# Fitting a helical minibinder to a charged surface

How does a small protein grip a surface where charged and oily side chains sit side by side? Covering the oily ones pays, but a charge pulled out of water needs a partner. Our site, largely helical with neighboring loops, belongs to the UPF0102 protein BRLA_c033240 from Brevibacillus.

Here is the target: MTDRRRLIGQIGESRACDYLESLGYSIIGRNVRLSQGEIDIIAMEQRTVVFVEVRSRIGKKGVTPRYGSPVESITPRKQQKLRQLALAYLQNHTQSYDSFRIDAIAVWIPPDLSLSGEGLEHYKCI

And here is our starting binder, 75 residues long: MKLSKAARRQLEVYENHFPIVGRKAPRLFRRIRNGDLPSAEEALRRLRDLEEDIESAYLILKAARQIVEEARRRE

Co-folded model of the target and the binder:
Amino acid sequence: MTDRRRLIGQIGESRACDYLESLGYSIIGRNVRLSQGEIDIIAMEQRTVVFVEVRSRIGKKGVTPRYGSPVESITPRKQQKLRQLALAYLQNHTQSYDSFRIDAIAVWIPPDLSLSGEGLEHYKCI
Amino acid sequence: MKLSKAARRQLEVYENHFPIVGRKAPRLFRRIRNGDLPSAEEALRRLRDLEEDIESAYLILKAARQIVEEARRRE
Repeated sequence: MTDRRRLIGQIGESRACDYLESLGYSIIGRNVRLSQGEIDIIAMEQRTVVFVEVRSRIGKKGVTPRYGSPVESITPRKQQKLRQLALAYLQNHTQSYDSFRIDAIAVWIPPDLSLSGEGLEHYKCI
Repeated sequence: MKLSKAARRQLEVYENHFPIVGRKAPRLFRRIRNGDLPSAEEALRRLRDLEEDIESAYLILKAARQIVEEARRRE
């Protein structure tokens, strides 16, 4: 992975965090590494632990190749992996919660990496 | 100067990435100078990657300036 691709991903993750906080979520973890993988964002919406997969791309929302529902754009193998990571995290933390879910956020970032002009889509319960 | 939470978070991303270029460039130049790469093609590939990283560093510096300019206007 090039450093530019890593930078783009981290810019997108930062935007996703800002978006979630604007909706009242609390960010409780970022880039959480576990033995079998990494979770991009862990957040709390009230008593629900929300595990968020972030997808960042250079481009514009609505012009970049179609994204269907989160289920259509994320393979069953990836969904199972995310669920396994979520369960592993929850087993090793004492966070009080009623439920958990897995979301996806797509972020489009301008080619000049500017802070304006990006788009974002939030897909709940993938 | 007062920055929004979003601006502070974005600057943290830039802060964490900028030193990578500073370490990567002199290490690459030394490896080329010492002949420690398997081919000229590999050296050229790494030089192109570094050029891309420098371009990205320039772009986030411009974005950082815009953040500061916006904060100054709000004072």

Every structure here is a model, and every verdict on binding is computed from it, not measured. Each variant is built on the best design so far, the current lead. Residues belong to the binder unless marked as the target's.

## 1. K5E and R9V

We begin on helix 1. K5 forms a salt bridge with target E21, while R9 bridges target D18 and E21 and lies against target S14 and C17. Upon mutation, the complex is predicted to form less readily. No reliable pose emerges, plausibly because an acidic patch loses two positive partners and faces a new negative charge.

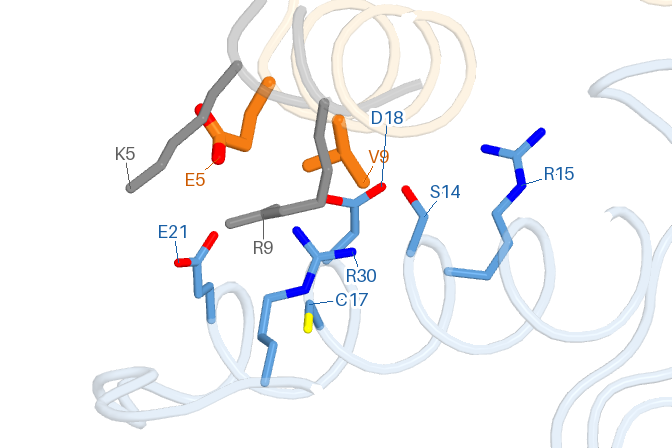
R9V and K5E overlaid on the earlier pose near target D18 and E21, with old side chains gray, new ones orange and target residues blue. In every panel, a dashed line is a polar contact in that particular model; the text goes by what most predictions agree on, which may be fewer bonds.

## 2. E52T and D53E

On helix 2, E52 pairs with target R4, and D53 presses against the like-charged target D3. With these mutations, predicted binding comes out far weaker. The model cannot place the binder confidently. Threonine probably forfeits the salt bridge, while glutamate preserves the repulsion.

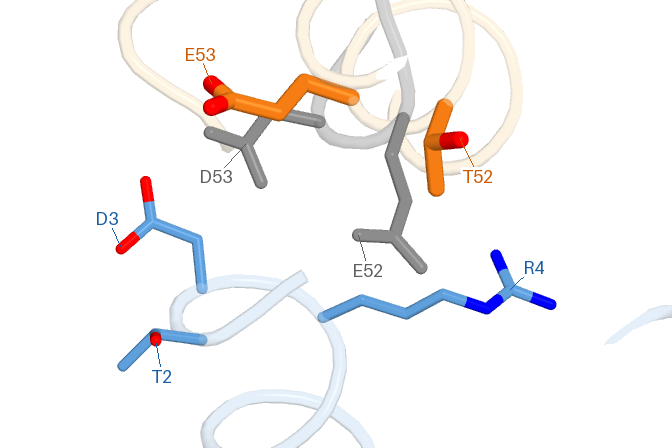
D53E and E52T beside target T2, D3 and R4.

## 3. Y14F and E52Y

Y14 only grazes target L115; E52 holds target R4. If both mutations were made, binding would probably be compromised. The pose is uncertain. Tyrosine cannot replace the charge at 52, though the hydroxyl lost at 14 may also matter.

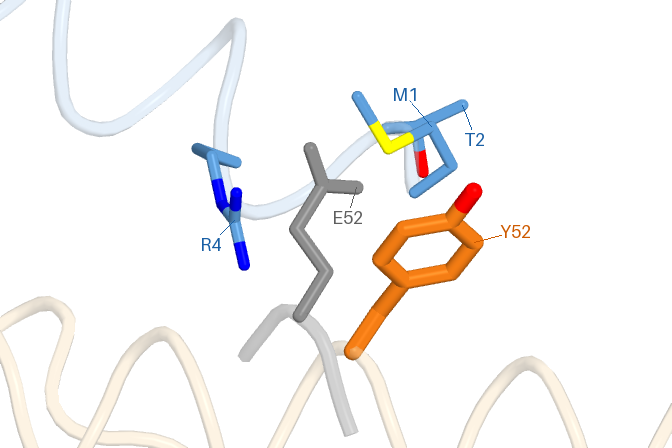
E52Y near target M1, T2 and R4.

## 4. I20M and D53V

I20 brushes target D3 and R6, and D53 sits against that same aspartate. In the model, this variant performs on par with the current lead, so we leave it behind. Both new side chains rest on target D3, but I60 loses target L7, perhaps offsetting any relief from repulsion.

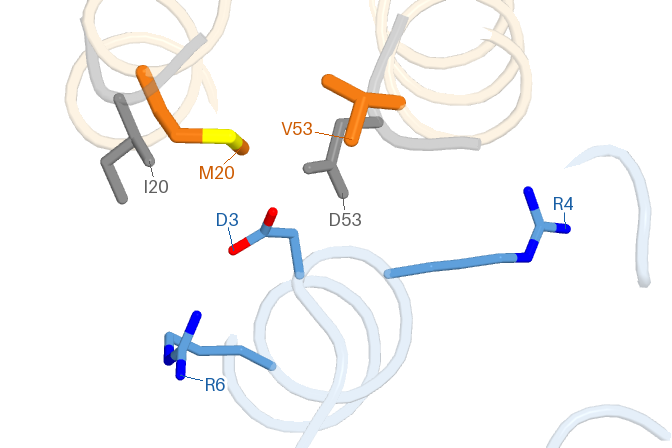
D53V and I20M around target D3, R4 and R6.

## 5. K5A and E12M

K5 pairs with target E21, whereas E12 scarcely reaches target R30. The predicted effect on the binder's hold: much looser. We get no dependable pose. Losing the lysine's salt bridge is the natural suspect, although E12M shares the blame until tested alone.

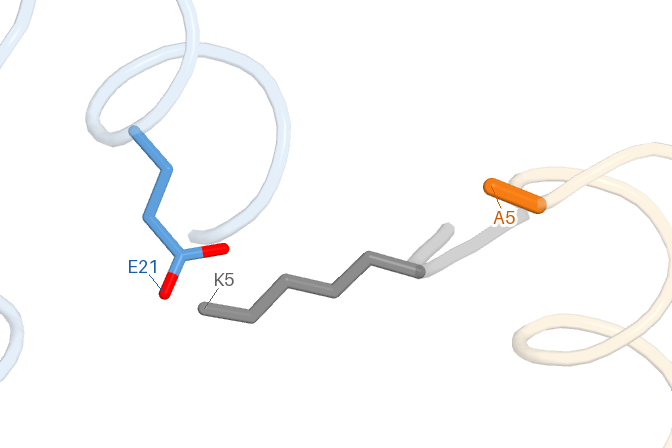
K5A opposite target E21.

## 6. S56P and L59I

S56 hydrogen-bonds to target R4, and L59 leans on the target loop at D112 and L113. The pair seems, by prediction, strongly unfavorable to binding. No arrangement is convincing. Proline within a helix removes a backbone hydrogen bond and may distort helix 2.

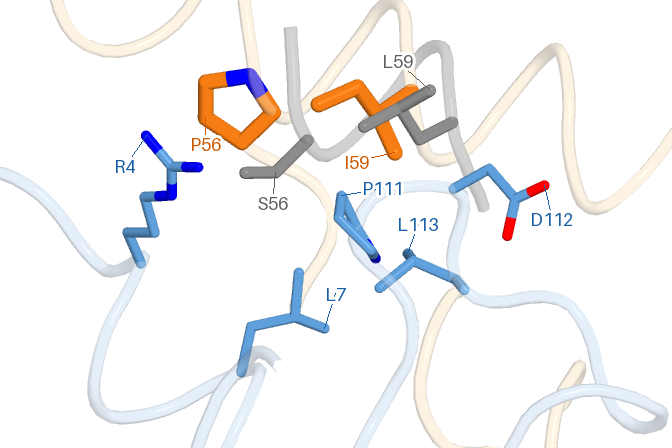
L59I and S56P near target R4, D112 and L113.

## 7. R9K and Q10K

R9 spans target D18 and E21; binder Q10 hydrogen-bonds to target S14 and touches target L115. Upon mutation, the complex is expected to form far less readily. Its geometry is unresolved. Lysine keeps arginine's charge but lacks its broad hydrogen-bonding head, and at 10 it may bring charge too near a leucine.

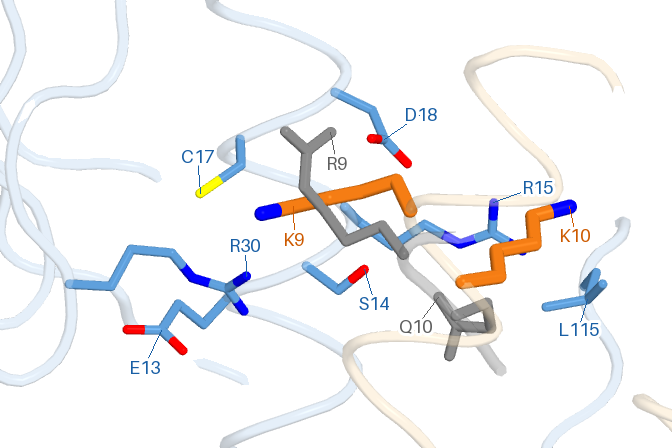
R9K and Q10K overlaid on the earlier pose near target S14, D18 and L115.

## 8. A6P and H17Y

A6 skims target D18. H17 contacts target L7 and hydrogen-bonds to target Q10. With these mutations, computed binding comes out far stronger, and we have a new lead.

P6 now rests on target D18, and Y17 covers target D3 and L7, although D53 and I60 loosen their packing. The larger ring may fill the surface better, and proline is more easily tolerated near a helix's start. We cannot divide the credit.

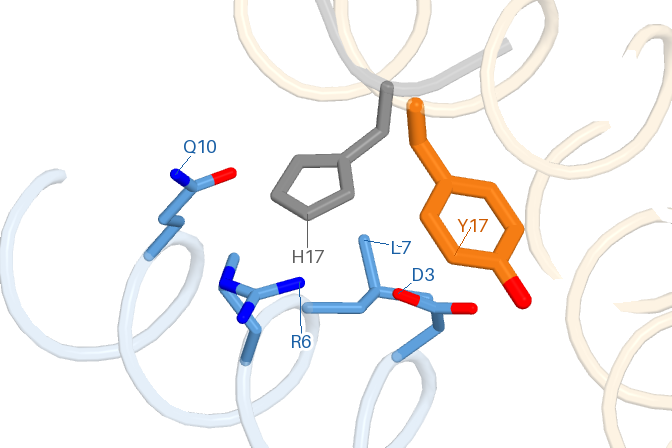
H17Y among target D3, R6, L7 and Q10.

## 9. Q10L and S56R

Binder Q10 now hydrogen-bonds to target S14 and R15 and touches target L115; S56 lightly meets target R4, L7 and L113. If these mutations were made, binding would probably be badly compromised. No trustworthy pose results. Arginine may crowd and repel target R4, and branched leucine may fit poorly.

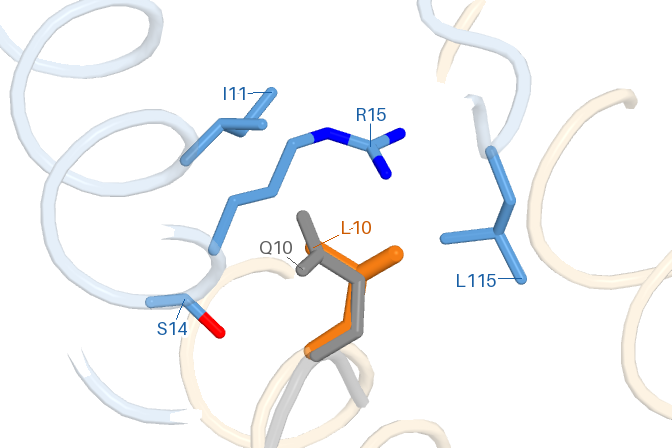
Q10L beside target I11, S14, R15 and L115.

## 10. Q10M and I60V

We again replace Q10 and its hydrogen bonds, along with I60, which hardly reaches target L7 and L113. This variant is predicted to outperform the current lead, and takes its place.

M10 nestles against target I11 and L115, while V60 meets target L7. Hydrophobic contact apparently makes up for the hydrogen bonds. Methionine's flexible, unbranched chain may fit where leucine could not, but their accompanying mutations differ.

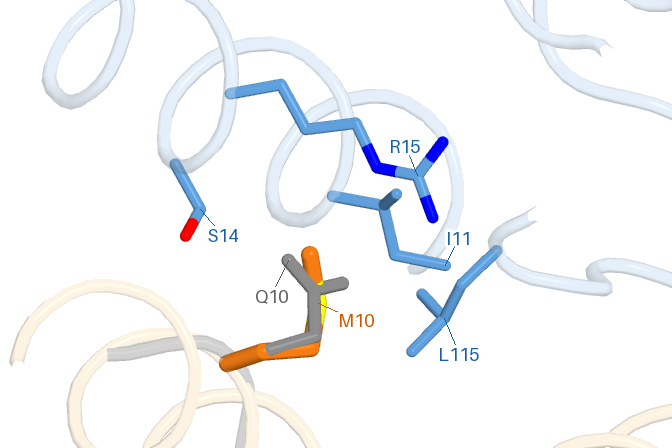
Q10M beside target I11, S14, R15 and L115.

## 11. R9F and D49H

R9 still bridges target D18 and E21; D49 has no steady partner. The expected effect on the grip: much looser. The binder finds no clear placement, likely because phenylalanine offers two carboxylates neither charge nor hydrogen bonds.

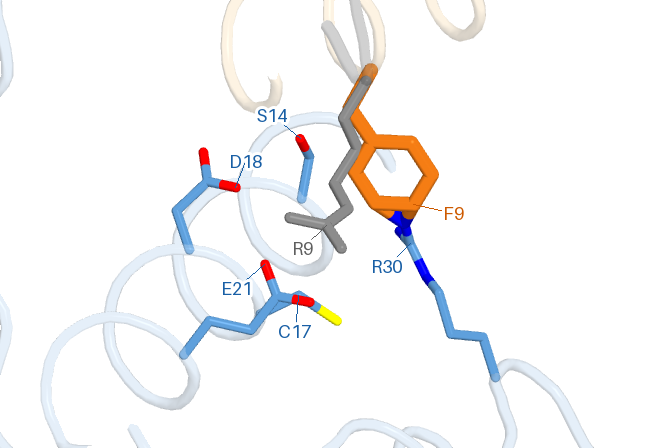
R9F facing target S14, C17, D18 and E21.

## 12. Y14F and D53E

Y14 grazes target L115, and D53 lies near target D3. This combination appears unfavorable to predicted binding. F14 remains peripheral. E53 gains a hydrogen bond to the backbone of target R4, but presses against target D3, and E52 loses its salt bridge. The longer acid may disturb its neighbor.

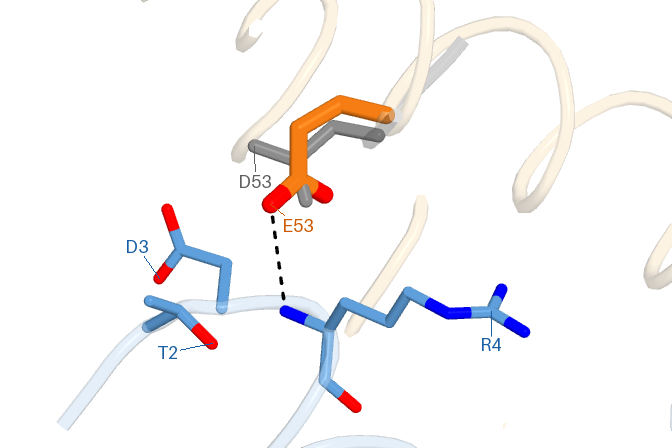
D53E near target T2, D3 and R4.

## 13. I20L and K24L

Both positions meet target D3, I20 by packing and K24 through a salt bridge. Upon mutation, the modeled complex forms less readily. The leucines make only glancing contact, presumably leaving that aspartate without cover or its positive partner.

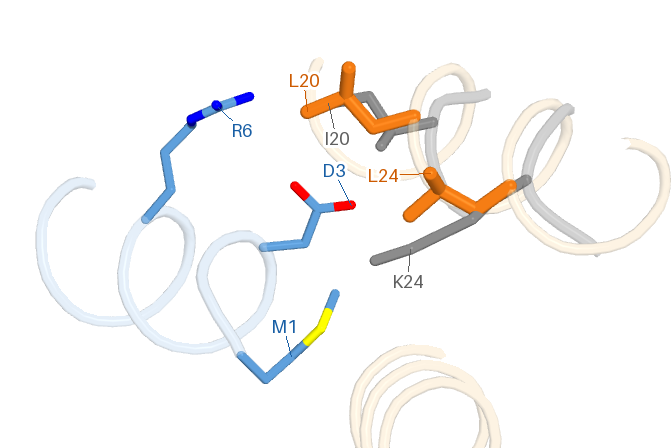
I20L and K24L near target M1, D3 and R6.

## 14. Y14F and Y17S

Y14 sits at the edge of target L115, while Y17 covers target D3 and L7. With these mutations, predicted binding comes out far weaker.

F14 brushes target I11, and S17 keeps only target L7. P19 and the I20 backbone reach target D3, and E52 trades its salt bridge for contact with target T2. That rearrangement seems a poor substitute for a ring.

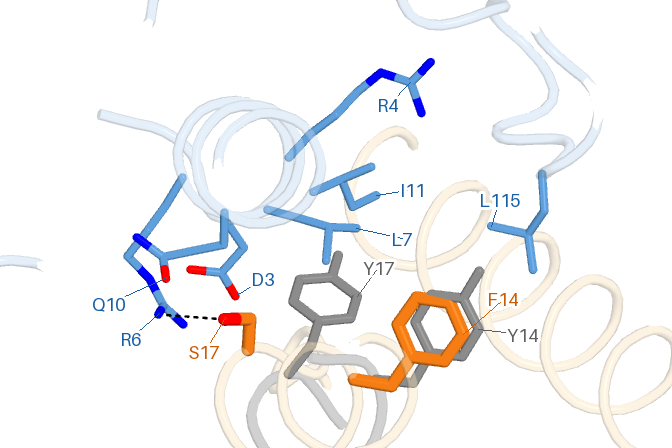
Y17S and Y14F near target D3, L7, I11 and L115.

## 15. R9A and V13L

R9 engages the target's acidic patch, and V13 rests on target Q10. If both were mutated, binding would probably be severely compromised. No pose is secure. Alanine removes both of arginine's salt bridges, and leucine may add crowding.

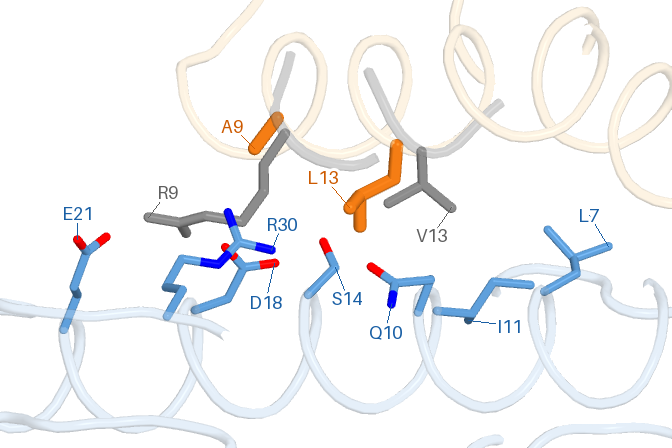
R9A and V13L overlaid on the earlier pose near target Q10, D18 and E21.

## 16. F18L and R31K

Neither residue makes steady contact with the target. In the model, this variant performs better than the current lead, and we carry it forward. The new side chains also stay clear of the target, so contacts do not explain the gain.

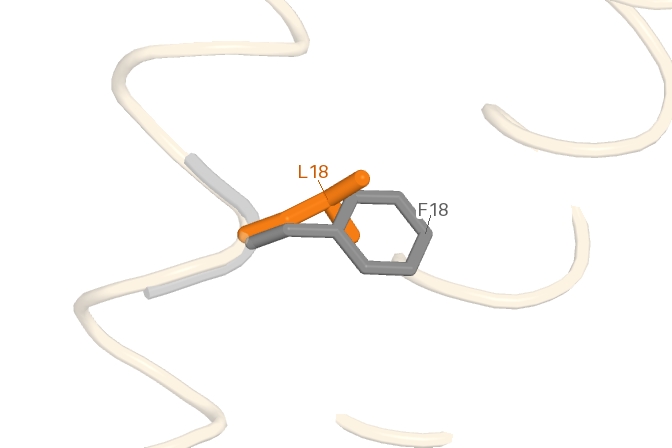
F18L, with no target residue close enough to draw.

## 17. N34R and S56A

N34 has no lasting target contact; S56 hydrogen-bonds to target R4. The predicted hold is about unchanged, so the lead stays. R34 remains unengaged, and A56 rests on target R4 as E52 loses its packing there. Small size may matter more at 56 than the hydroxyl.

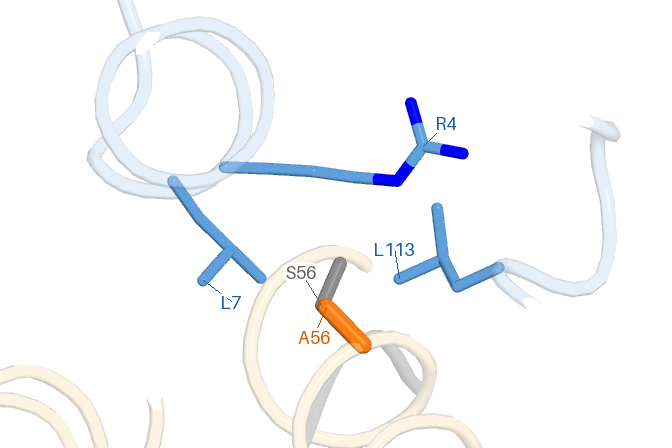
S56A beside target R4, L7 and L113.

## 18. Y17H and E52N

Y17 covers target D3 and L7. E52 now hydrogen-bonds to target T2 and lies along target T2 and R4. The pair seems strongly unfavorable to predicted binding. H17 keeps both partners, but N52 merely brushes target M1 and R4. Lost reach and charge at 52 may be responsible, possibly together with the smaller ring.

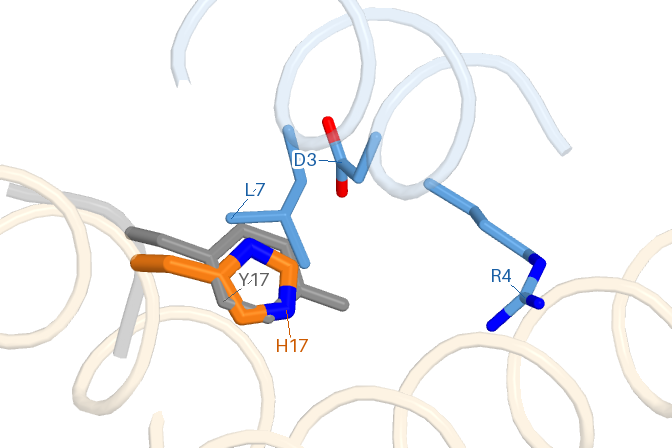
Y17H near target D3, R4 and L7.

## What this target asks for

Our best design is variant 16, carrying A6P, Q10M, H17Y, F18L, R31K and I60V. It has a confidently modeled interface and is predicted to bind far better than the start.

Its sequence: MKLSKPARRMLEVYENYLPIVGRKAPRLFRKIRNGDLPSAEEALRRLRDLEEDIESAYLVLKAARQIVEEARRRE

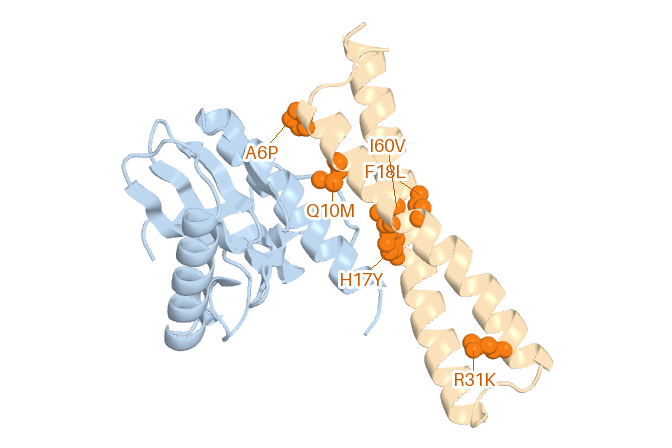
The whole final complex, target pale blue and binder pale orange, with side chains that differ from the start as orange spheres.

Since mutations came in pairs, lessons about single positions are inferences. The predictions favor positive charges facing the target's acids: K5 and especially R9 at target D18 and E21, and K24 at target D3. Every variant replacing R9 fares worse, even with lysine.

Between those charges, they favor close packing: proline at 6, valine at 13, tyrosine at 17, isoleucine at 20, and methionine at 10 against target I11 and L115. On helix 2, V60 covers target L7, while L59 and I67 meet the target loop from D112 to L115. Glutamate is preferred at 52, beside target T2 and R4, with a small residue at 56.

The models discourage stripping those charges, shrinking the ring at 17, lengthening the acid at 53, and putting proline or arginine at 56. Y14F also appears only in losing variants, though its own role remains unclear.